Engineer: The target is the Halobacterial output domain-containing protein: MTGPEENYSAEAEASSRDPHDWGRAMALALTRLAEQLAPEDGEEMHASLVDRPLHLRIRDDAAGVTITVSTTAESAS

The starting nanobody, numbered sequentially like the target, is: QLQLVESGGGLVQAGGSMRLSCAASRNLEVYSTGWHRQAPGKQRELVAKIGVDKTYYADSVKGRFTISRDNTKNTVYLQMNSLKVEDTAVYYCAADALFVPGDYWGQGTQVTVSS

Modelled complex:
Amino acid sequence: MTGPEENYSAEAEASSRDPHDWGRAMALALTRLAEQLAPEDGEEMHASLVDRPLHLRIRDDAAGVTITVSTTAESAS
Amino acid sequence: QLQLVESGGGLVQAGGSMRLSCAASRNLEVYSTGWHRQAPGKQRELVAKIGVDKTYYADSVKGRFTISRDNTKNTVYLQMNSLKVEDTAVYYCAADALFVPGDYWGQGTQVTVSS
């Protein structure tokens, strides 16, 4: 769930509640968010999150945790 | 430290099919990986790209080319169908990820389509 003024959100699941095991899920969530922000031509994904404020939410679920990252439509800098 | 090696290129008749492979030295699940091509005397152009949830195709190849990824083999494929002489080029595999400056590139593989 995004908070007020959050226009973009992506999530990924980790099958472990041990934070040492969340690396893959964090990378997936961030990459998915970057893909939403990138132009449709695929040229700028890797730069789309640079210096961008992000909101992180972690929710307990049946298999482990769901990691959600979100941001606004505009760079907050 | 990501190494990419292309294979599968060669000579094919127009109308034929060919599959290119891009083998990586590590898992590509969170990379945006794709194929560029450069014909003689032309600028390199993006042909297709596969990310986590999205794919991209250049208009000139839509409906004829299909990009796919097998994460268990660390490999990205380009299936090329209904090939045309104008598809003749050196095809390069390239990958990028968040916060990694620049793309990682393979050495290229030649595709030649004869009429």

Analyst: All structures and binding changes here come from computational prediction, not measurement.

Engineer: The first step makes G51H and L98F in the nanobody. Gly51 in CDR2 grazes target Glu35, and Leu98 in CDR3 rests against target Leu30, His46 and Leu49. Does the variant gain or lose affinity?

Analyst: It loses a great deal of predicted affinity, and no reliable binding pose emerges. Both replacements are bulkier, so crowding at either site is plausible. The starting design stays.

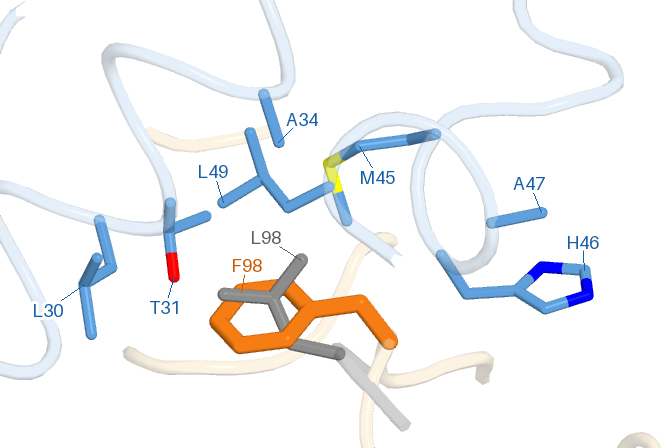
L98F overlaid on the earlier pose, with the old side chain gray, the new one orange, and target residues including Leu30, His46 and Leu49 blue. Here and below, any dashes link polar atoms that lie close in one sampled model; the discussion ignores those that don't recur across predictions.

Engineer: Next come V52L and Y56F in CDR2. Val52 contacts target Leu28, Thr31 and Arg32, and its backbone hydrogen-bonds to target Glu35. Tyr56 lies against target Asp41. Is this a weaker binder?

Analyst: Yes, it is predicted to be much weaker, with no dependable placement. Leucine may fit poorly in valine's space, or the tyrosine hydroxyl may matter.

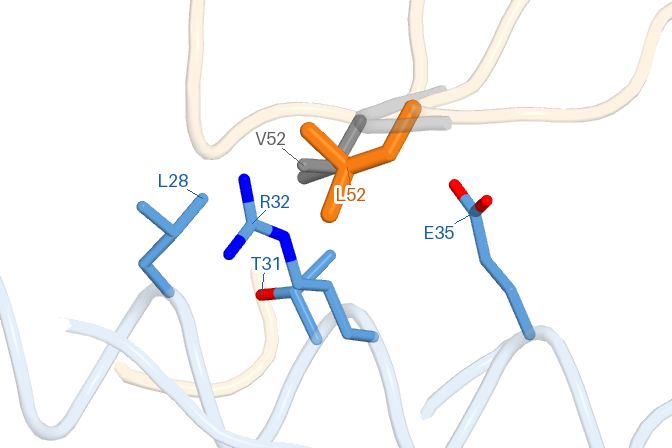
V52L beside target Leu28, Thr31, Arg32 and Glu35.

Engineer: Binder Ser32 in CDR1 touches target Met45, Lys49 in CDR2 hydrogen-bonds to the backbone of target Gly42, and Gly51 skims target Glu35. Would S32A, K49R and G51P be a gain or a loss?

Analyst: A large predicted loss, with the complex too uncertain to assign contacts. Proline could distort CDR2, though its effect isn't isolated.

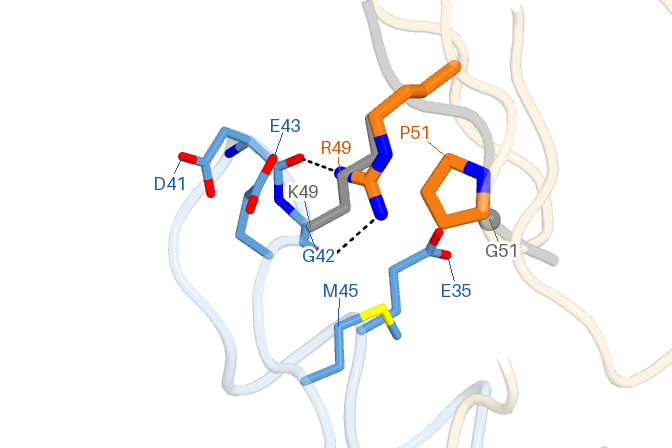
K49R and G51P near target Glu35, Gly42 and Met45.

Engineer: Is combining G51V, Y56L and D96L neutral? Tyr56 meets target Asp41, while binder Gly51 and Asp96 only brush target Glu35 and Met45, respectively.

Analyst: No, it is modelled as highly detrimental, and yields no trustworthy pose. Every variant replacing Gly51 so far fares badly, which suggests a need for glycine's small size or backbone freedom.

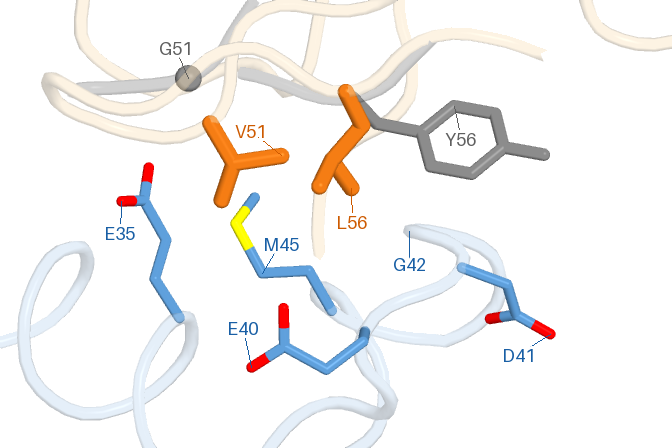
Y56L and G51V overlaid on the earlier pose, near target Glu35, Asp41 and Met45.

Engineer: Take V52D, A97E and F99I. Val52 sits against target Leu28, Thr31 and Arg32, Ala97 just reaches target His46, and Phe99 covers target Leu49 and Val50. Is binding preserved, improved or reduced?

Analyst: Sharply reduced in the prediction, with no settled pose. Placing a carboxylate in valine's packed site could be costly, since it must shed water.

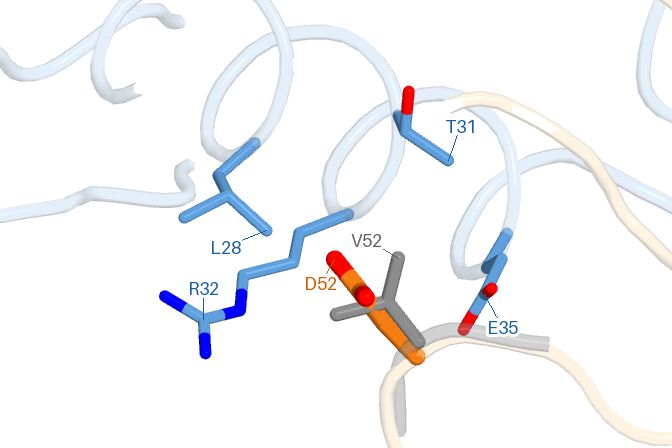
V52D overlaid on the earlier pose, among target Leu28, Thr31, Arg32 and Glu35.

Engineer: Do S32F and L98I make the nanobody stick better? Ser32 contacts target Met45, and Leu98 contacts target Leu30, His46 and Leu49.

Analyst: Yes, predicted binding improves, making this the best design so far. Phe32 spans target Thr31, Glu35 and Met45, while Ile98 keeps target Leu30 and Leu49. Binder Lys54 loses a hydrogen bond to the backbone of target Glu35. The ring probably fills space that serine leaves empty, though either mutation could contribute.

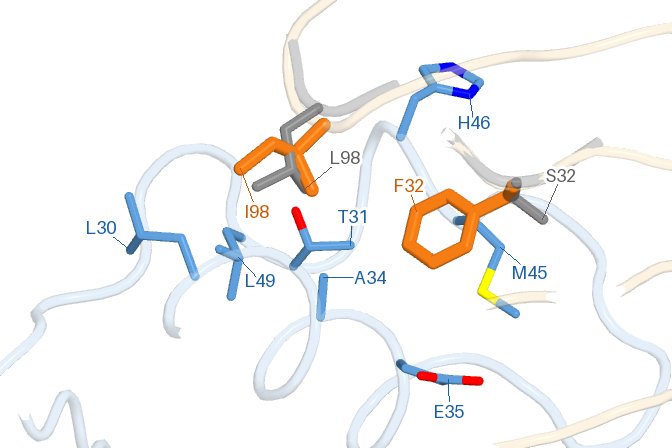
L98I and S32F with target Leu30, Thr31, Glu35, Met45 and Leu49.

Engineer: On that design come A97T and P101G in CDR3. Ala97 grazes target His46, and Pro101 has no lasting target contact. Is affinity gained or lost?

Analyst: Predicted affinity is gained, and both mutations carry forward. Their own contacts are unchanged and don't explain it. Elsewhere, binder Val30, Phe32 and Lys49 gain packing with target Thr31, His46 and Met45, respectively. The Lys49 hydrogen bond goes, as does packing by binder Asp53 and Tyr56 against target Arg32 and Asp41. The altered loop may let the interface settle differently.

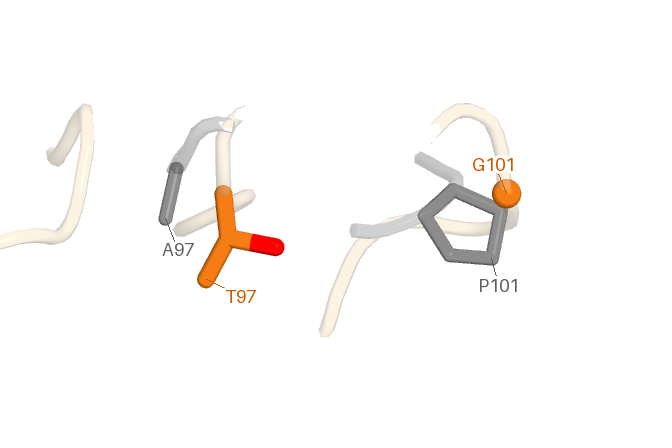
A97T and P101G, with no target residue close enough to draw.

Engineer: Now D53E, I98L and D103V. Asp53 forms a salt bridge with target Arg32, Ile98 now contacts target Leu30, Thr31 and Ala34, and Asp103 has no steady partner. Do these weaken binding?

Analyst: Yes, the computed binding is weaker. Glu53 keeps a backbone hydrogen bond to target Glu35 but lacks the salt bridge, Leu98 misses target Ala34, and Val103 stays uninvolved. Side-chain geometry seems to matter even when charge or hydrophobicity is conserved.

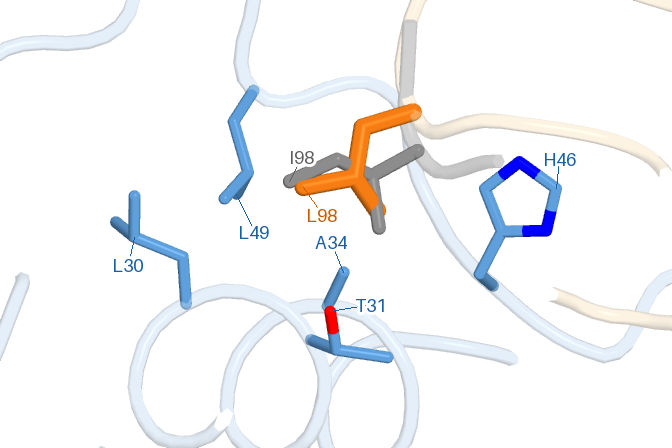
I98L beside target Leu30, Thr31 and Ala34.

Engineer: Binder Phe32 lies across target Thr31, Glu35, Met45 and His46, and binder Lys49 leans on that same methionine. Are F32Q and K49I a gain or a loss?

Analyst: A predicted loss. Gln32 hydrogen-bonds to the backbone of target Met45 but gives up target Thr31 and Glu35, while Ile49 keeps the methionine contact. Binder Val30 loses target Thr31, and binder Asp96 loses a hydrogen bond to target His46. The new polar bond may not repay the lost packing.

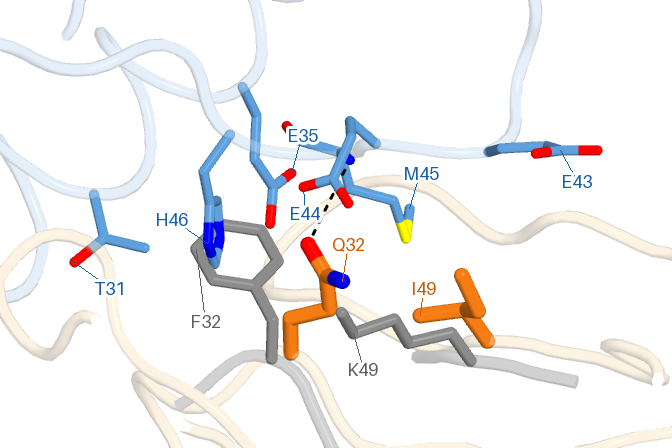
F32Q and K49I with target Thr31, Glu35, Met45 and His46.

Engineer: Consider V30F, V52Y and Y56W. Binder Val30 touches target Ala27, Leu28 and Thr31; binder Val52 touches target Leu28, Thr31 and Arg32; binder Tyr56 now touches target Gly42 and Glu43. Is the change neutral?

Analyst: No, it is predicted to be very harmful. Phe30 reaches target Arg24 and Trp56 reaches target Met45, but positions 30 and 52 both lose target Thr31, and binder Glu29 loses target Leu28. Compact valines probably fit this helix better than rings do.

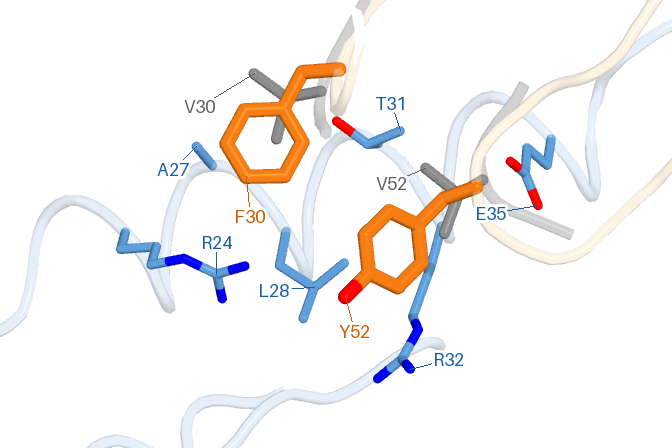
V52Y and V30F along target Arg24, Ala27, Leu28, Thr31 and Arg32.

Engineer: Besides packing, binder Val52 hydrogen-bonds through its backbone to target Glu35. Binder Ile98 meets target Leu30, Thr31 and Ala34. After V52P and I98V, is binding preserved, improved or reduced?

Analyst: Reduced, as modelled. Pro52 retains the packing but not the hydrogen bond, consistent with proline having no amide hydrogen. The shorter Val98 loses target Leu30, and binder Val30 and Tyr56 lose target Thr31 and Gly42, respectively. Either mutation could be responsible.

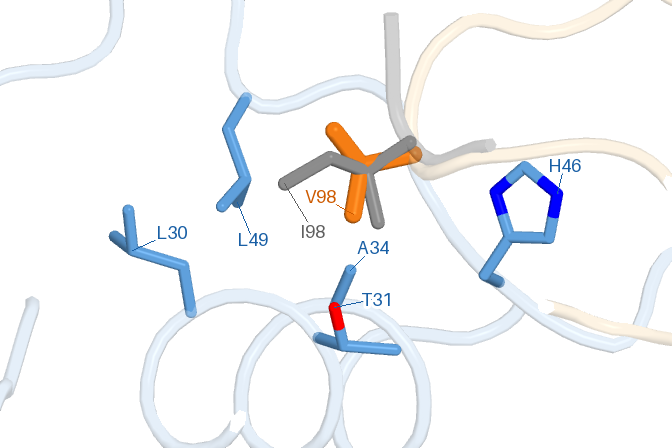
I98V near target Leu30, Thr31 and Ala34.

Engineer: Do G51R and Y56W tighten binding? Gly51 lightly touches target Glu35 and Met45, and Tyr56 rests on target Gly42 and Glu43.

Analyst: No, predicted binding is far worse, without a credible pose. Arginine might seem suited to a nearby glutamate, but position 51 may have no room for it. Tryptophan could also contribute.

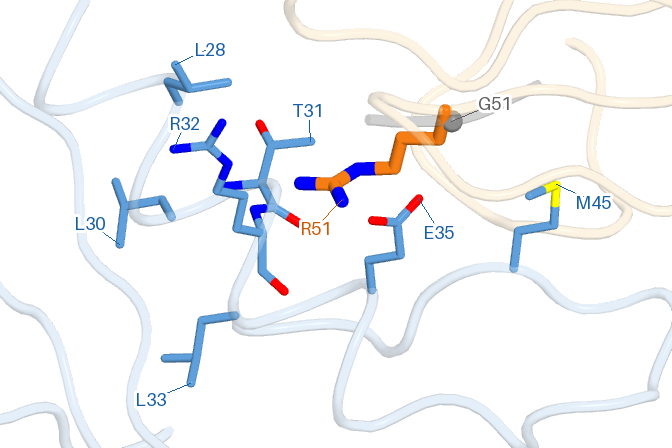
G51R overlaid on the earlier pose, near target Thr31, Glu35 and Met45.

Engineer: F32S, T97A and I98L restore starting residues. Phe32 covers target Thr31, Glu35, Met45 and His46; Thr97 brushes target His46; Ile98 meets target Leu30, Thr31 and Ala34. Does affinity rise or fall?

Analyst: Predicted affinity falls steeply, and the pose shifts. Ser32 keeps only target Met45, Ala97 makes glancing contacts, and Leu98 returns to target Leu30, His46 and Leu49. Binder Lys49 leaves target Met45, and binder Tyr56 moves to target Glu40. Only P101G remains from the earlier gains, so it apparently cannot sustain them alone.

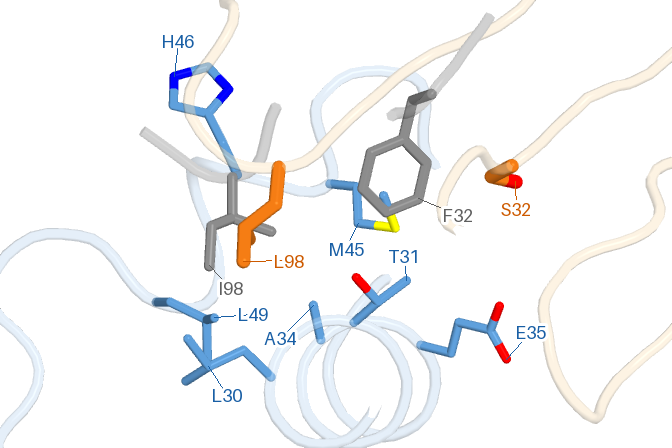
I98L and F32S with target Leu30, Thr31, Met45, His46 and Leu49.

Engineer: Binder Glu29 forms a salt bridge with target Arg24 and touches target Leu28. Binder Asp53 pairs with target Arg32 but sits near the like charge of target Glu35. Do E29T and D53S give a weaker binder?

Analyst: Yes, it is expected to be weaker. Ser53 adds a hydrogen bond to target Glu35, but both salt bridges vanish and Thr29 scarcely reaches target Leu28. Relieving the repulsion seems not to offset those losses.

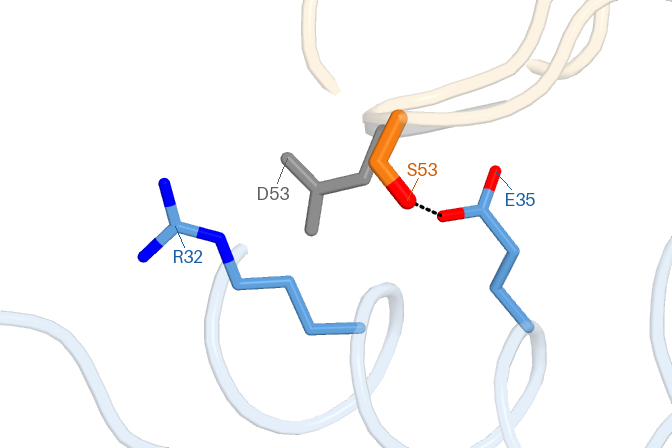
D53S beside target Arg32 and Glu35.

Engineer: Would V30S, K49V and T97N be a gain or a loss? Val30 contacts target Ala27, Leu28 and Thr31, Lys49 contacts target Met45, and Thr97 skims target His46.

Analyst: A loss in computed binding. Val49 and Asn97 keep their predecessors' contacts, whereas Ser30 only grazes its partners. Weaker hydrophobic packing against the helix is a likely cause.

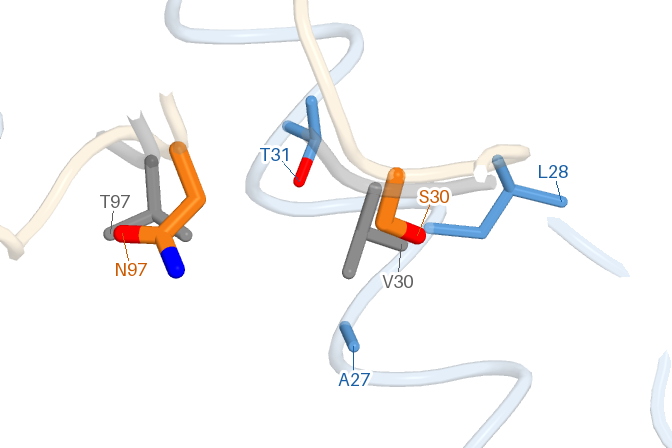
V30S and T97N, with target Ala27, Leu28 and Thr31.

Engineer: Next are Y31F, D96S and F99G. Tyr31 has no stable target contact, Asp96 hydrogen-bonds to target His46, and Phe99 touches target Val50. Is this neutral for binding?

Analyst: No, it is predicted to be beneficial, and becomes the best design so far. None of the new residues steadily contacts the target, and binder Val30 and Ile98 lose target Thr31 and Ala34, respectively. The contacts don't explain the gain, although a more accommodating CDR3 is possible.

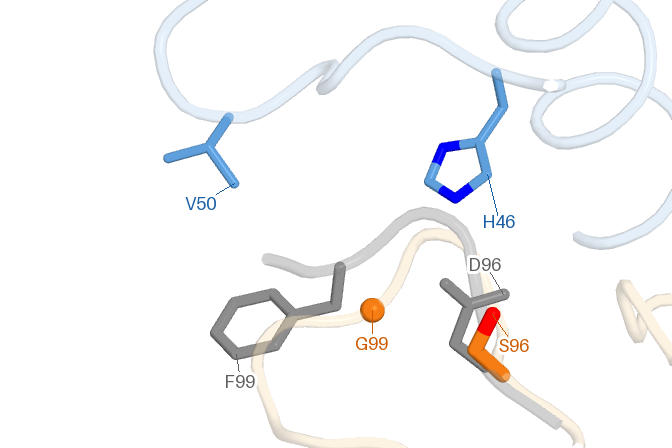
F99G and D96S near target His46 and Val50.

Engineer: In that design, binder Ile50 brushes target Met45, and binder Ile98 sits against target Leu30, Thr31 and His46. Do I50V and I98H preserve, improve or reduce binding?

Analyst: They greatly reduce predicted binding, leaving the pose uncertain. Polar histidine may be a poor match for a site that accepts aliphatic side chains, though I50V isn't excluded.

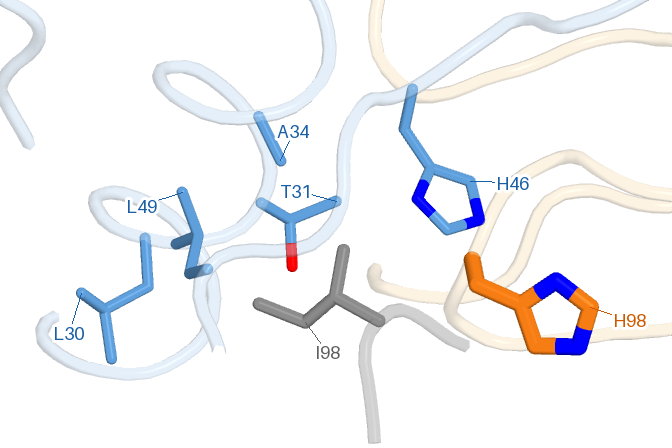
I98H overlaid on the earlier pose, beside target Leu30, Thr31 and His46.

Engineer: Do E29D and F32W make it stick better? Glu29 pairs with target Arg24 and touches target Leu28, while Phe32 spans target Thr31, Glu35, Met45 and His46.

Analyst: No, modelled binding is much worse. Asp29 keeps the salt bridge but loses target Leu28, and Trp32 trades target Thr31 and His46 for Gly42. Binder Asp53 gains packing with target Arg32, but binder Leu46, Lys49 and Tyr56 lose contacts along the target's loop. The larger ring may displace that loop.

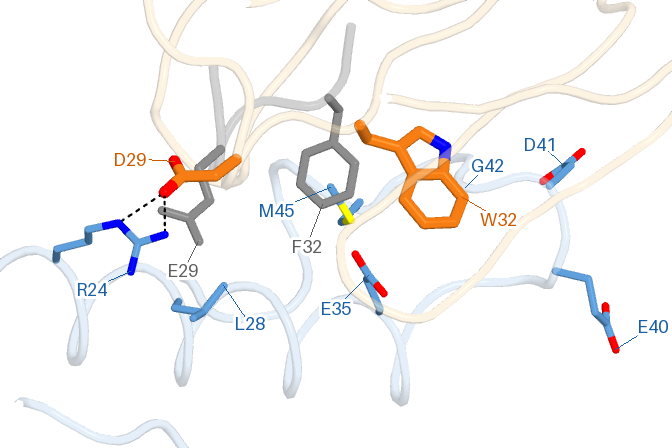
F32W and E29D with target Arg24, Leu28, Glu35, Gly42 and Met45.

Engineer: Binder Lys49 rests on target Met45, and binder Tyr56 on target Gly42 and Glu43. With K49E and Y56N, is affinity gained or lost?

Analyst: Much of the predicted affinity is lost, and no convincing pose remains. The target's acidic loop may repel Glu49, while asparagine offers less packing surface than tyrosine.

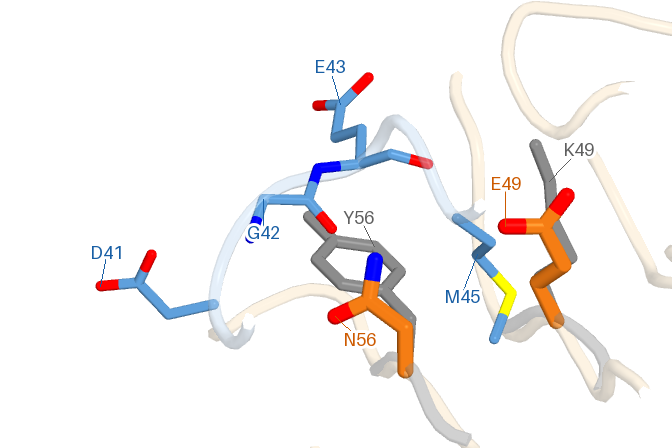
Y56N and K49E overlaid on the earlier pose, near target Asp41, Gly42, Glu43 and Met45.

Engineer: Which design is best overall?

Analyst: The one carrying Y31F, S32F, D96S, A97T, L98I, F99G and P101G, which has a confidently modelled interface and far better predicted binding than the start: QLQLVESGGGLVQAGGSMRLSCAASRNLEVFFTGWHRQAPGKQRELVAKIGVDKTYYADSVKGRFTISRDNTKNTVYLQMNSLKVEDTAVYYCAASTIGVGGDYWGQGTQVTVSS

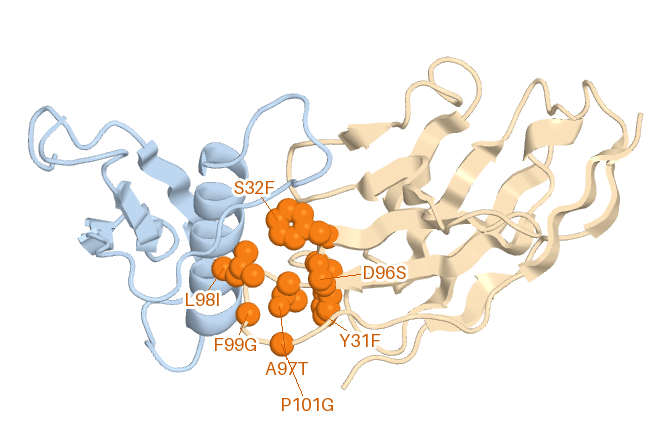
The whole final complex, with the target pale blue, the binder pale orange, and side chains that differ from the start as orange spheres.

Engineer: What does this target want from a binder?

Analyst: The predictions favor compact hydrophobic side chains against its helix: binder Val30 on target Ala27 and Leu28, binder Val52 on target Leu28, Thr31 and Arg32, and binder Ile98 on target Leu30 and Thr31. Phenylalanine at binder position 32 bridges that helix and the target's loop residues Met45 and His46.

Around this core, they favor acidic binder Glu29 and Asp53 opposite target Arg24 and Arg32, and a backbone at binder positions 52 to 54 that can hydrogen-bond to target Glu35. Binder Leu46, Lys49 and Tyr56 supply packing along the target's acidic loop, whereas binder positions 96 and 99 can be small.

They disfavor variants that replace binder Gly51, enlarge the valines, make positions 30 or 98 polar, put proline at 52, swap Phe32 for a smaller or larger residue, or bring negative charge to 49 or 52. Since the mutations come in groups, each of these single-position preferences remains an inference.